Mutations in a minibinder designed against a PucR helix-turn-helix protein

The target was a PucR C-terminal helix-turn-helix domain-containing protein from Lactobacillaceae. Its site comprised a phenylalanine-rich helix, a strand available for backbone pairing, and neighbouring loops bearing both hydrophobic and charged side chains. Nothing was measured experimentally, and all structures and effects on binding were predicted by computation.

Target sequence: MVTNIVPGSFITNFNEFTNRLQFDPHQLKRPLSVLCIKAPTTNIQPLGTILTRFISFHYDDYNVYMVENSSPLIAKTIMQELAPYLIRNKTSAGLSNSFTHLHQFNQFYQQAVKAIRLGEVNKLNQYHDYIALDLLNHIRQDQSLNSYLSPQIQKLAKENSELFKTLKFFLLNHENKKQTALALQIHRSTLDYRLNKLEQEYEINYNTPKEYLYVFLACLLVG

Starting sequence of the 87-residue binder: MSEEELKGIFKDKKGTFKIKSIEEFFEILADIVNEAFKRAREESGSDEDLYSINIYPFKDEDGKVVEFLVEITVNGKEYVVKFPVES

In silico complex, binder last:
Amino acid sequence: MVTNIVPGSFITNFNEFTNRLQFDPHQLKRPLSVLCIKAPTTNIQPLGTILTRFISFHYDDYNVYMVENSSPLIAKTIMQELAPYLIRNKTSAGLSNSFTHLHQFNQFYQQAVKAIRLGEVNKLNQYHDYIALDLLNHIRQDQSLNSYLSPQIQKLAKENSELFKTLKFFLLNHENKKQTALALQIHRSTLDYRLNKLEQEYEINYNTPKEYLYVFLACLLVG
Amino acid sequence: MSEEELKGIFKDKKGTFKIKSIEEFFEILADIVNEAFKRAREESGSDEDLYSINIYPFKDEDGKVVEFLVEITVNGKEYVVKFPVES
């Protein structure tokens, strides 16, 4: 038989497998998370000394673990114990948001993989910290949505990268001049000059919530 | 799967079972895992087991899965079972 080992078929049958393991009380306790460790080979040993209750498999370039994640303490423990392993092996890991129903496995597996791709090397990356970036990347791929970008922001980014960066950080810091100047490593007076230049020369307006949203999104999508 | 095949795994701590489909793979694996937990609870008298189940697919040059290797650990006892896929 030719096609019995396909991603959708695996997940369906994995769910039935775990239901057969609903032999009381060895069932994985809810909520769960998916933990992925980037591993180019199947020779990486299980993390049994770090993880105590899990089901795992190797898929694609990842060692995939389905783990119990009923509290922030469990996630913190995983992060602390896994960190030396990731550094020593020069690899990265991703942890999905928690979930309760096994039919959601594929969705949360994708979150863990995205956390690796969007996150930092040699580190456990929690998908929660990358939700906004993931959404922005989805918008970037959709040409009809991407055409909404402000021509003024695109022009600014091409013509004056430091001024563009100033606007972006100003909006990221909730229009807090002290925090923005600190983040840019410039004096407050330099920031004031740049903000005035943005208003006078580029006619960028973010005075209303709608305008703020459009300008902020345009800044994030451009750079 | 037969009781004799199950006994063989738990005597030798290893086994090999040819499979025709993913459905058959998980059916046999569930039998093995359930027996492993049963034995662990009979030995310890407790329902609080430490365990890991690790499933490794091996693929041929075309990306087709040709074997699963499964490592089962329950309360420190390790079992290794291979599942070659029938061609």

In the starting model, the binder's second helix laid I22, F26, L29, A30 and V33 along the target helix, while binder I53 and I55 paired their backbones with the target strand. Each step introduced mutations into the best binder so far, called the reference, and was compared with it. Mutations were carried forward only when predicted affinity rose.

Step 1, E23→D + L29→F, lowered predicted affinity. Binder E23 had rested against target N13, and L29 against target F17, but the variant could not be placed reliably. A phenyl ring may have crowded the leucine's space, although the shorter acid could also have contributed.

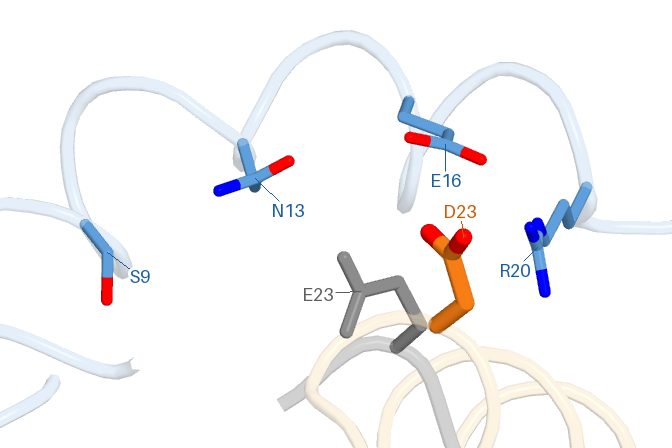
E23→D near target S9, N13, E16 and R20, with the old side chain gray, the new one orange and target residues blue. In every panel, a dashed line is a polar contact in that particular model; the discussion ignores those that don't recur across predictions.

Predicted affinity fell with E23→Q + F37→D in step 2. No dependable complex was obtained. Binder F37 had lain against target H26, and trading its ring for a small acid was chemically more drastic than neutralizing E23 beside target N13, though neither was tested alone.

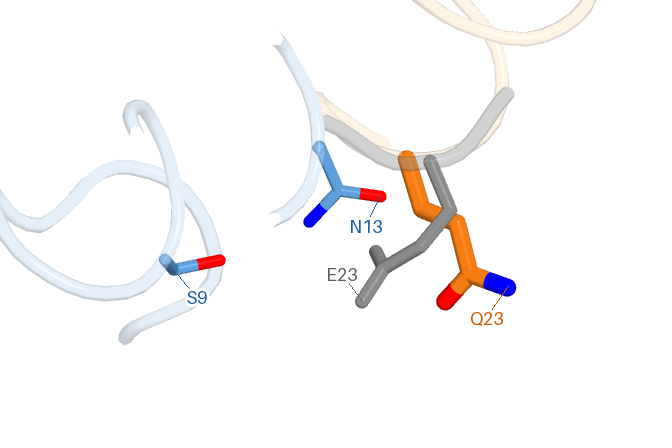
E23→Q with target S9 and N13, the variant superimposed on the reference pose.

In step 3, L29→P + R41→K reduced predicted affinity. Binder R41 had contacted target P25 and hydrogen-bonded to target H26, while L29 had met target F17. The variant's binding mode was uncertain. Lysine preserved the charge, but proline lacks a backbone amide hydrogen and may have distorted the interface helix.

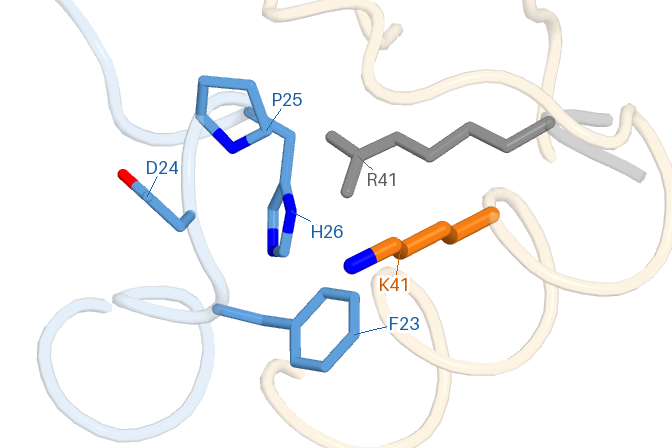
R41→K overlaid on the reference pose, beside target F23, D24, P25 and H26.

Step 4, E48→D + D49→S, raised predicted affinity, and the variant became the reference. In this binder loop, E48 had found no lasting partner, whereas D48 formed salt bridges with target K29 and R53. Position 49 only grazed target R53 before and after, and binder Y51 gained a backbone hydrogen bond to that residue. The shorter acid probably sat better between the two basic groups, although the serine may also have helped.

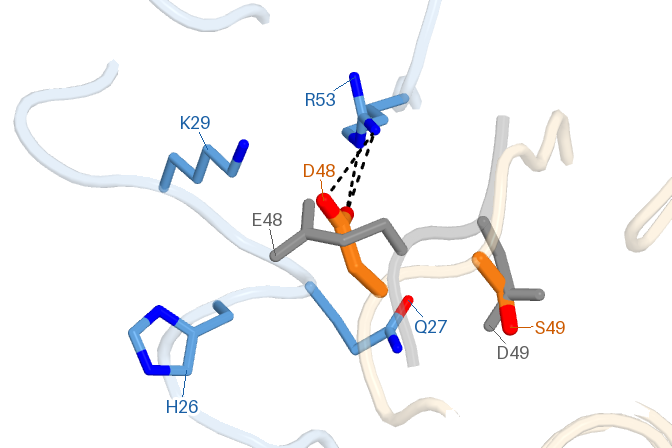
E48→D + D49→S with target H26, Q27, K29 and R53.

With I22→R + L50→G in step 5, predicted affinity fell. R22 retained the isoleucine's contacts with target I5, F10 and N13, but brought a charge to a largely nonpolar patch. In the loop, L50 had leaned on target R53, while G50 scarcely reached target T52 and R53. Binder E23 also lost contact with target N13. Either the added charge or the missing leucine could have been responsible.

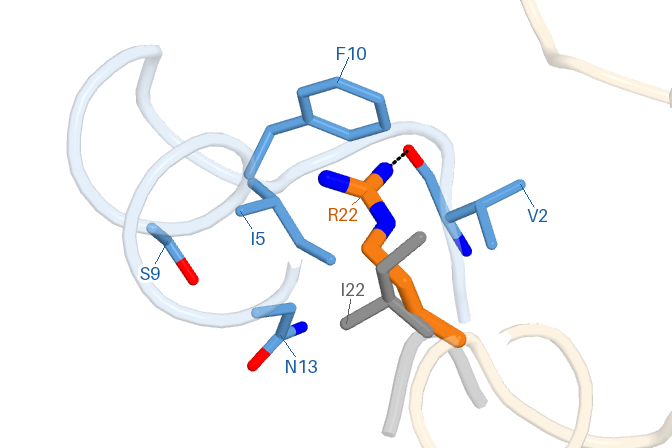
I22→R among target V2, I5, S9, F10 and N13.

F37→S + L50→Q, in step 6, caused a large fall in predicted affinity. In the reference, binder F37 contacted target Q27 and L50 contacted target R53. The variant had no well-defined position on the target, perhaps because two hydrophobic side chains had become polar at once.

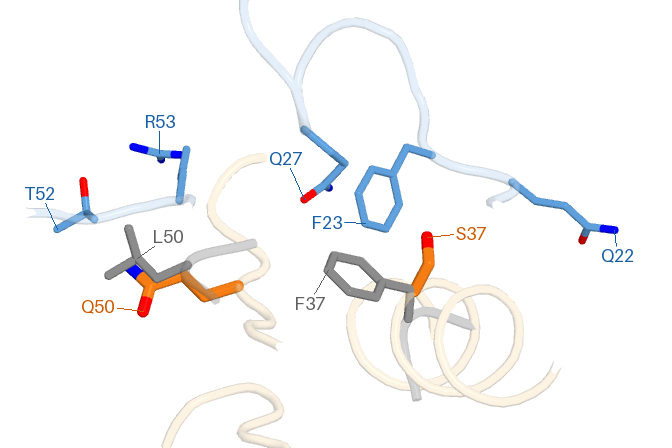
F37→S + L50→Q superimposed on the reference pose, with target Q22, F23, Q27, T52 and R53.

Step 7 combined L29→D + D48→N, and predicted affinity fell sharply. The new contacts could not be assigned. The pair put an acid where leucine had met target F17 and removed the charge that had paired with target K29 and R53, both plausibly costly changes.

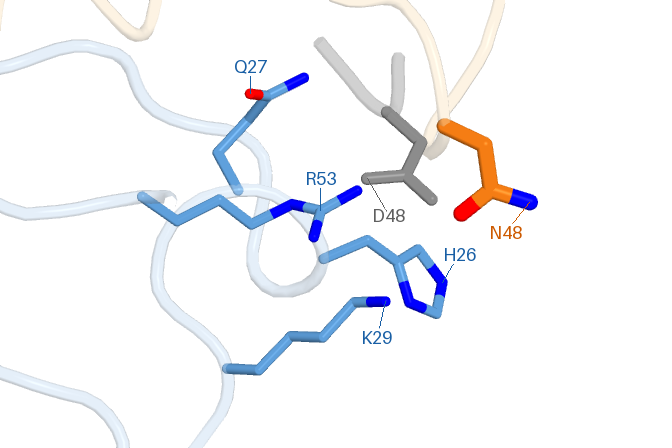
D48→N near target H26, Q27, K29 and R53, overlaid on the reference pose.

Predicted affinity declined in step 8 with I53→W + F68→R. Binder W53 kept the contact with target I55 and reached target F17 and L21, but its backbone remained paired only with target S56, losing F54. R68 touched target F10 without the phenylalanine's contact to target I5. Binder Y51 also lost its backbone bond to target R53 and its contact with target F54, suggesting that strand pairing had been disturbed.

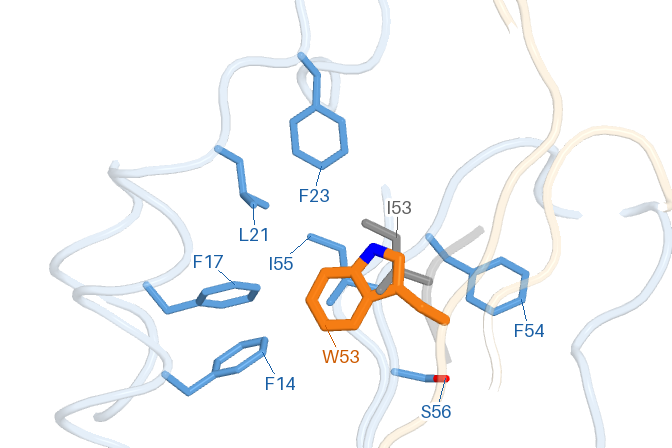
I53→W with target F14, F17, L21, F23, F54, I55 and S56.

In step 9, D48→E + V65→I lowered predicted affinity. The longer acid kept the salt bridge to target R53 but lost the one to target K29, and the backbone bond of binder Y51 moved from target R53 to T52. Binder I65, unlike the valine, held contact with target I5; binder V85 joined it there, and binder I55 reached target F10. These nonpolar gains apparently did not offset the changes around position 48.

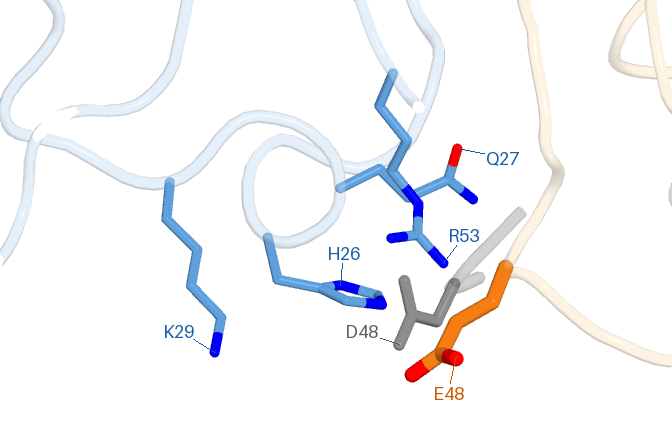
D48→E beside target H26, Q27, K29 and R53.

A steep fall in predicted affinity followed I22→V + F37→K + I53→V in step 10. No reliable arrangement of the two chains emerged. The valines shortened side chains that had met target I5, F10 and N13 (position 22) and target I55 (position 53), while lysine replaced the ring beside target Q27. A cumulative loss of packing was a possible cause.

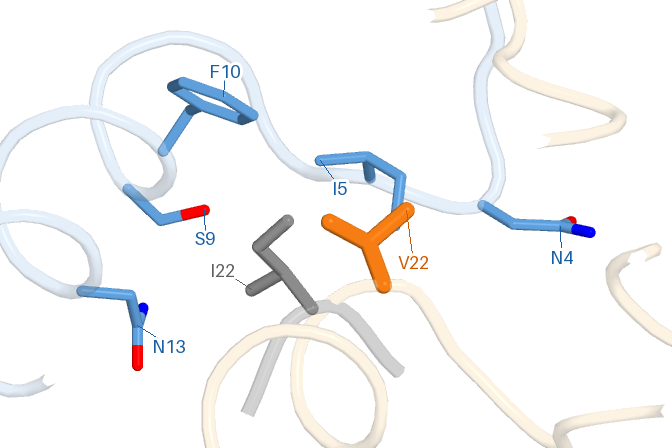
I22→V placed on the reference pose, with target N4, I5, S9, F10 and N13.

Step 11, D47→E + I53→A + E86→D, greatly reduced predicted affinity. The variant could not be docked with confidence. Neither original acid had engaged the target consistently, whereas binder I53 lay in the paired strand against target I55. Its truncation was the likeliest cause, although it was not isolated.

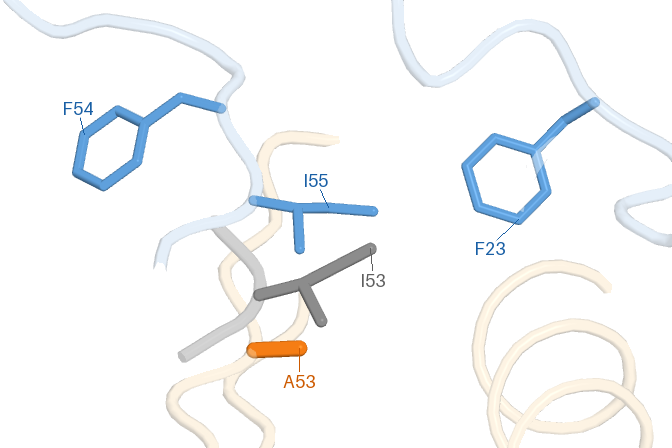
I53→A with target F23, F54 and I55.

With I22→Y + A30→S in step 12, predicted affinity rose, and both mutations were retained. Y22 preserved the contacts with target I5, F10 and N13 and added target S9, while S30 met target F17 and R20 as alanine had. Binder V85 gained contact with target I5, and binder E23 lost target N13. A broad ring with a polar tip may have suited this partly hydrophobic, partly polar surface, but the serine's share was unknown.

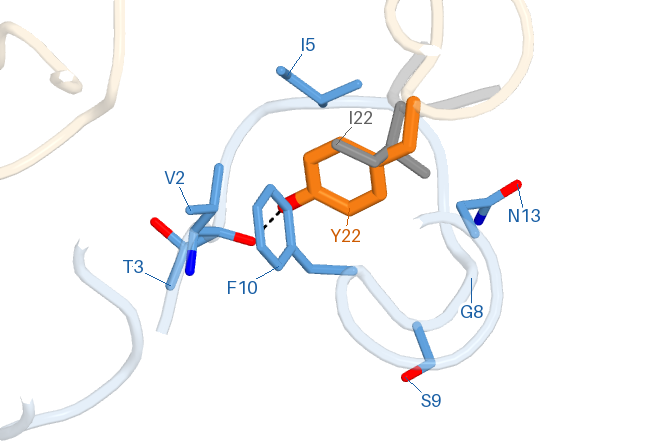
I22→Y among target V2, T3, I5, G8, S9, F10 and N13.

Predicted affinity fell with F26→I + R41→W in step 13. Binder F26 had nestled among target F10, N13, F14 and F17; I26 instead met target E16, F17 and R20. W41 rested on target P25, where R41 had only brushed target Q27. Binder Y22 lost target I5, and binder E27 lost its salt bridge to target R20. Withdrawal from much of the aromatic cluster probably outweighed the new interactions of binder I55 with target F10 and H58.

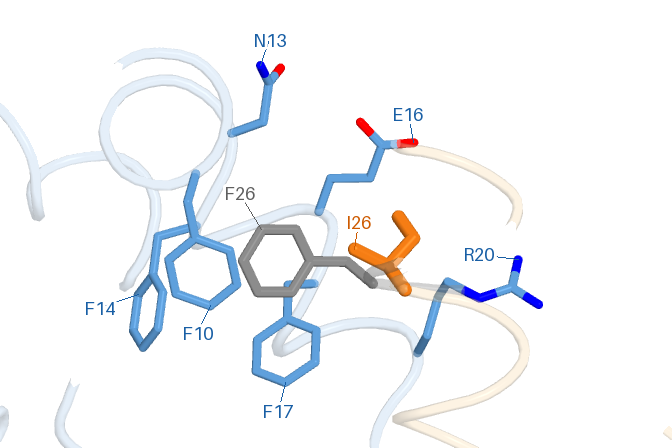
F26→I with target F10, N13, F14, E16, F17 and R20.

Step 14 combined N34→Y + D47→R + F68→W, and predicted affinity rose, giving a new reference. Binder D47 had touched target H26 and lain near the like charge of target D24, whereas R47 formed a salt bridge with that acid. Y34 settled against target D24 and P25, giving up the asparagine's hydrogen bonds to the backbone of target R20 and Q22. W68 kept target F10 but not I5, and binder S49 lost a hydrogen bond to target R53. Turning repulsion into attraction was a plausible explanation, though the aromatic mutations may have contributed.

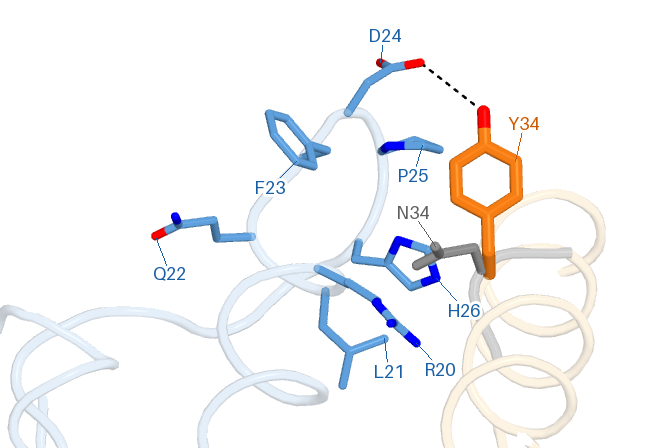
N34→Y alongside target residues R20 to H26.

In step 15, A40→G + R47→D + L50→E brought predicted affinity down. The salt bridge to target D24 disappeared, leaving D47 in marginal contact with target H26 and R53. Position 50 shifted from target R53 to T52, as did the backbone bond of binder Y51, which also lost its contact with target F54 and its hydrogen bond to target E68. Position 40 had no stable target contact in either form, although glycine could have loosened the helix.

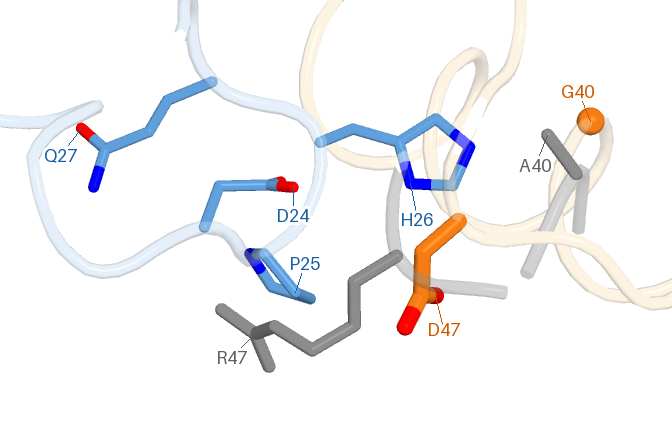
R47→D + A40→G with target D24, P25, H26 and Q27.

R47→S + D48→E + V85→I, in step 16, lowered predicted affinity by a wide margin. S47 contacted target H26 and Q27 instead of pairing with target D24, and E48 lost the salt bridges to target K29 and R53. Binder L50 and the Y51 backbone also released target R53, while I85 met target I5 as valine had. Losing the loop's ion pairs probably mattered more than the backbone bonds gained with target T52 and H58.

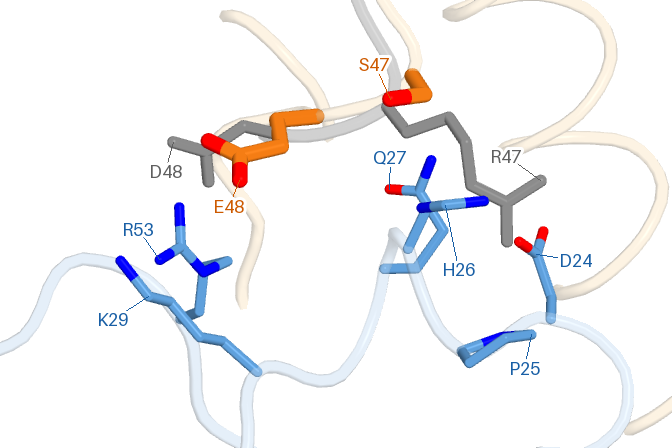
R47→S + D48→E with target D24, P25, H26, Q27, K29 and R53.

Predicted affinity dropped steeply with L29→D + S30→D in step 17. Both original residues had rested on target F17, and the variant gave no trustworthy complex. Burying adjacent carboxylates against a phenyl ring would be expected to cost hydration with little in return, consistent with the earlier variant carrying D29.

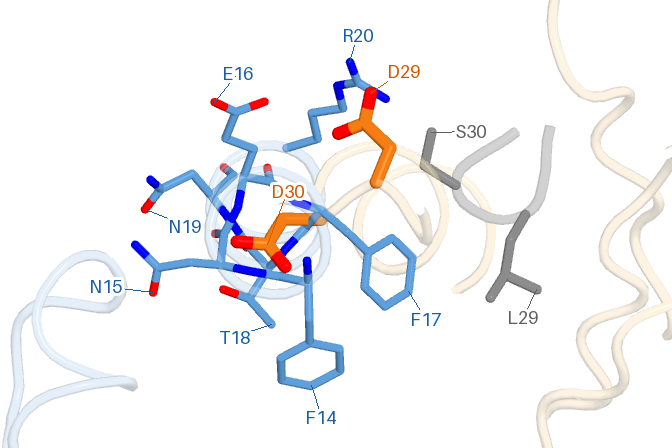
L29→D + S30→D overlaid on the reference pose, beside target residues F14 to R20.

Step 18, R47→L + P57→S, produced a large fall in predicted affinity. The bound geometry was unresolved. Leucine could not maintain the salt bridge to target D24, but earlier designs had docked without it, and binder P57 had only skimmed target H58. The contacts therefore did not explain the size of the effect.

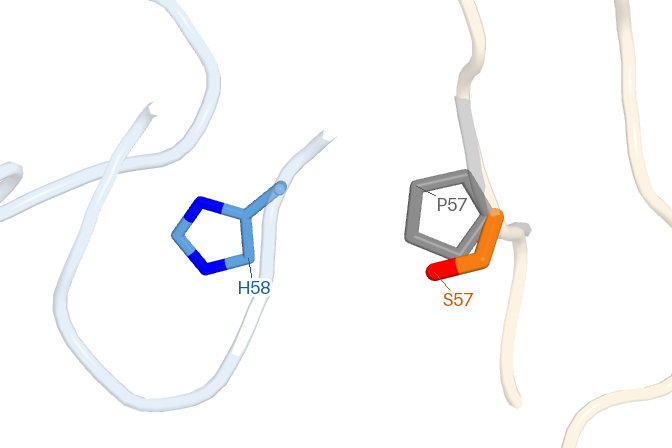
P57→S beside target H58.

The best design overall was that of step 14, with a predicted affinity far above that of the start and a confidently modelled interface. It carried I22→Y + A30→S + N34→Y + D47→R + E48→D + D49→S + F68→W.

Final sequence: MSEEELKGIFKDKKGTFKIKSYEEFFEILSDIVYEAFKRAREESGSRDSLYSINIYPFKDEDGKVVEWLVEITVNGKEYVVKFPVES

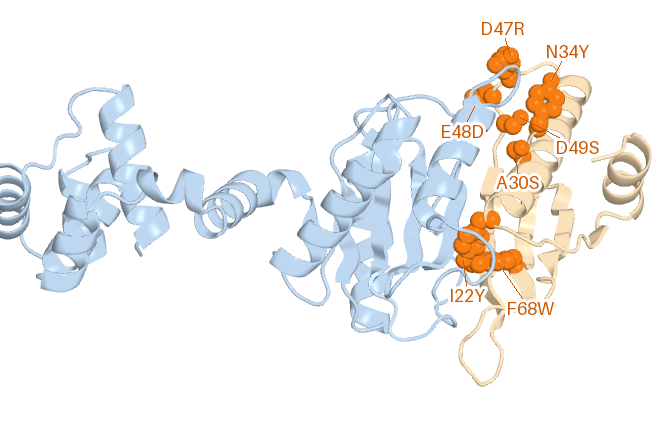
The final complex, with the target pale blue, the binder pale orange and side chains that differ from the start as orange spheres.

Because mutations were always combined, preferences at single positions remained inferences. Against the target helix bearing F10, F14 and F17, the predictions favored aromatic residues at binder positions 22 and 26, leucine at 29 and a small neutral residue at 30. Binder V33, Y34 and F37 extended this surface to target L21, P25 and H26, and binder W68 met target F10. Along the target strand from R53 to S56, the favored designs kept backbone pairing through binder Y51, I53 and I55, with isoleucine at 53 preferred to larger or smaller side chains. In the binder loop, they had arginine at 47 for target D24, aspartate rather than glutamate at 48 for target K29 and R53, and leucine at 50. The predictions disfavored acids facing target F17, proline within the interface helix, polar or charged replacements for binder F37, and mutations that removed the loop's salt bridges.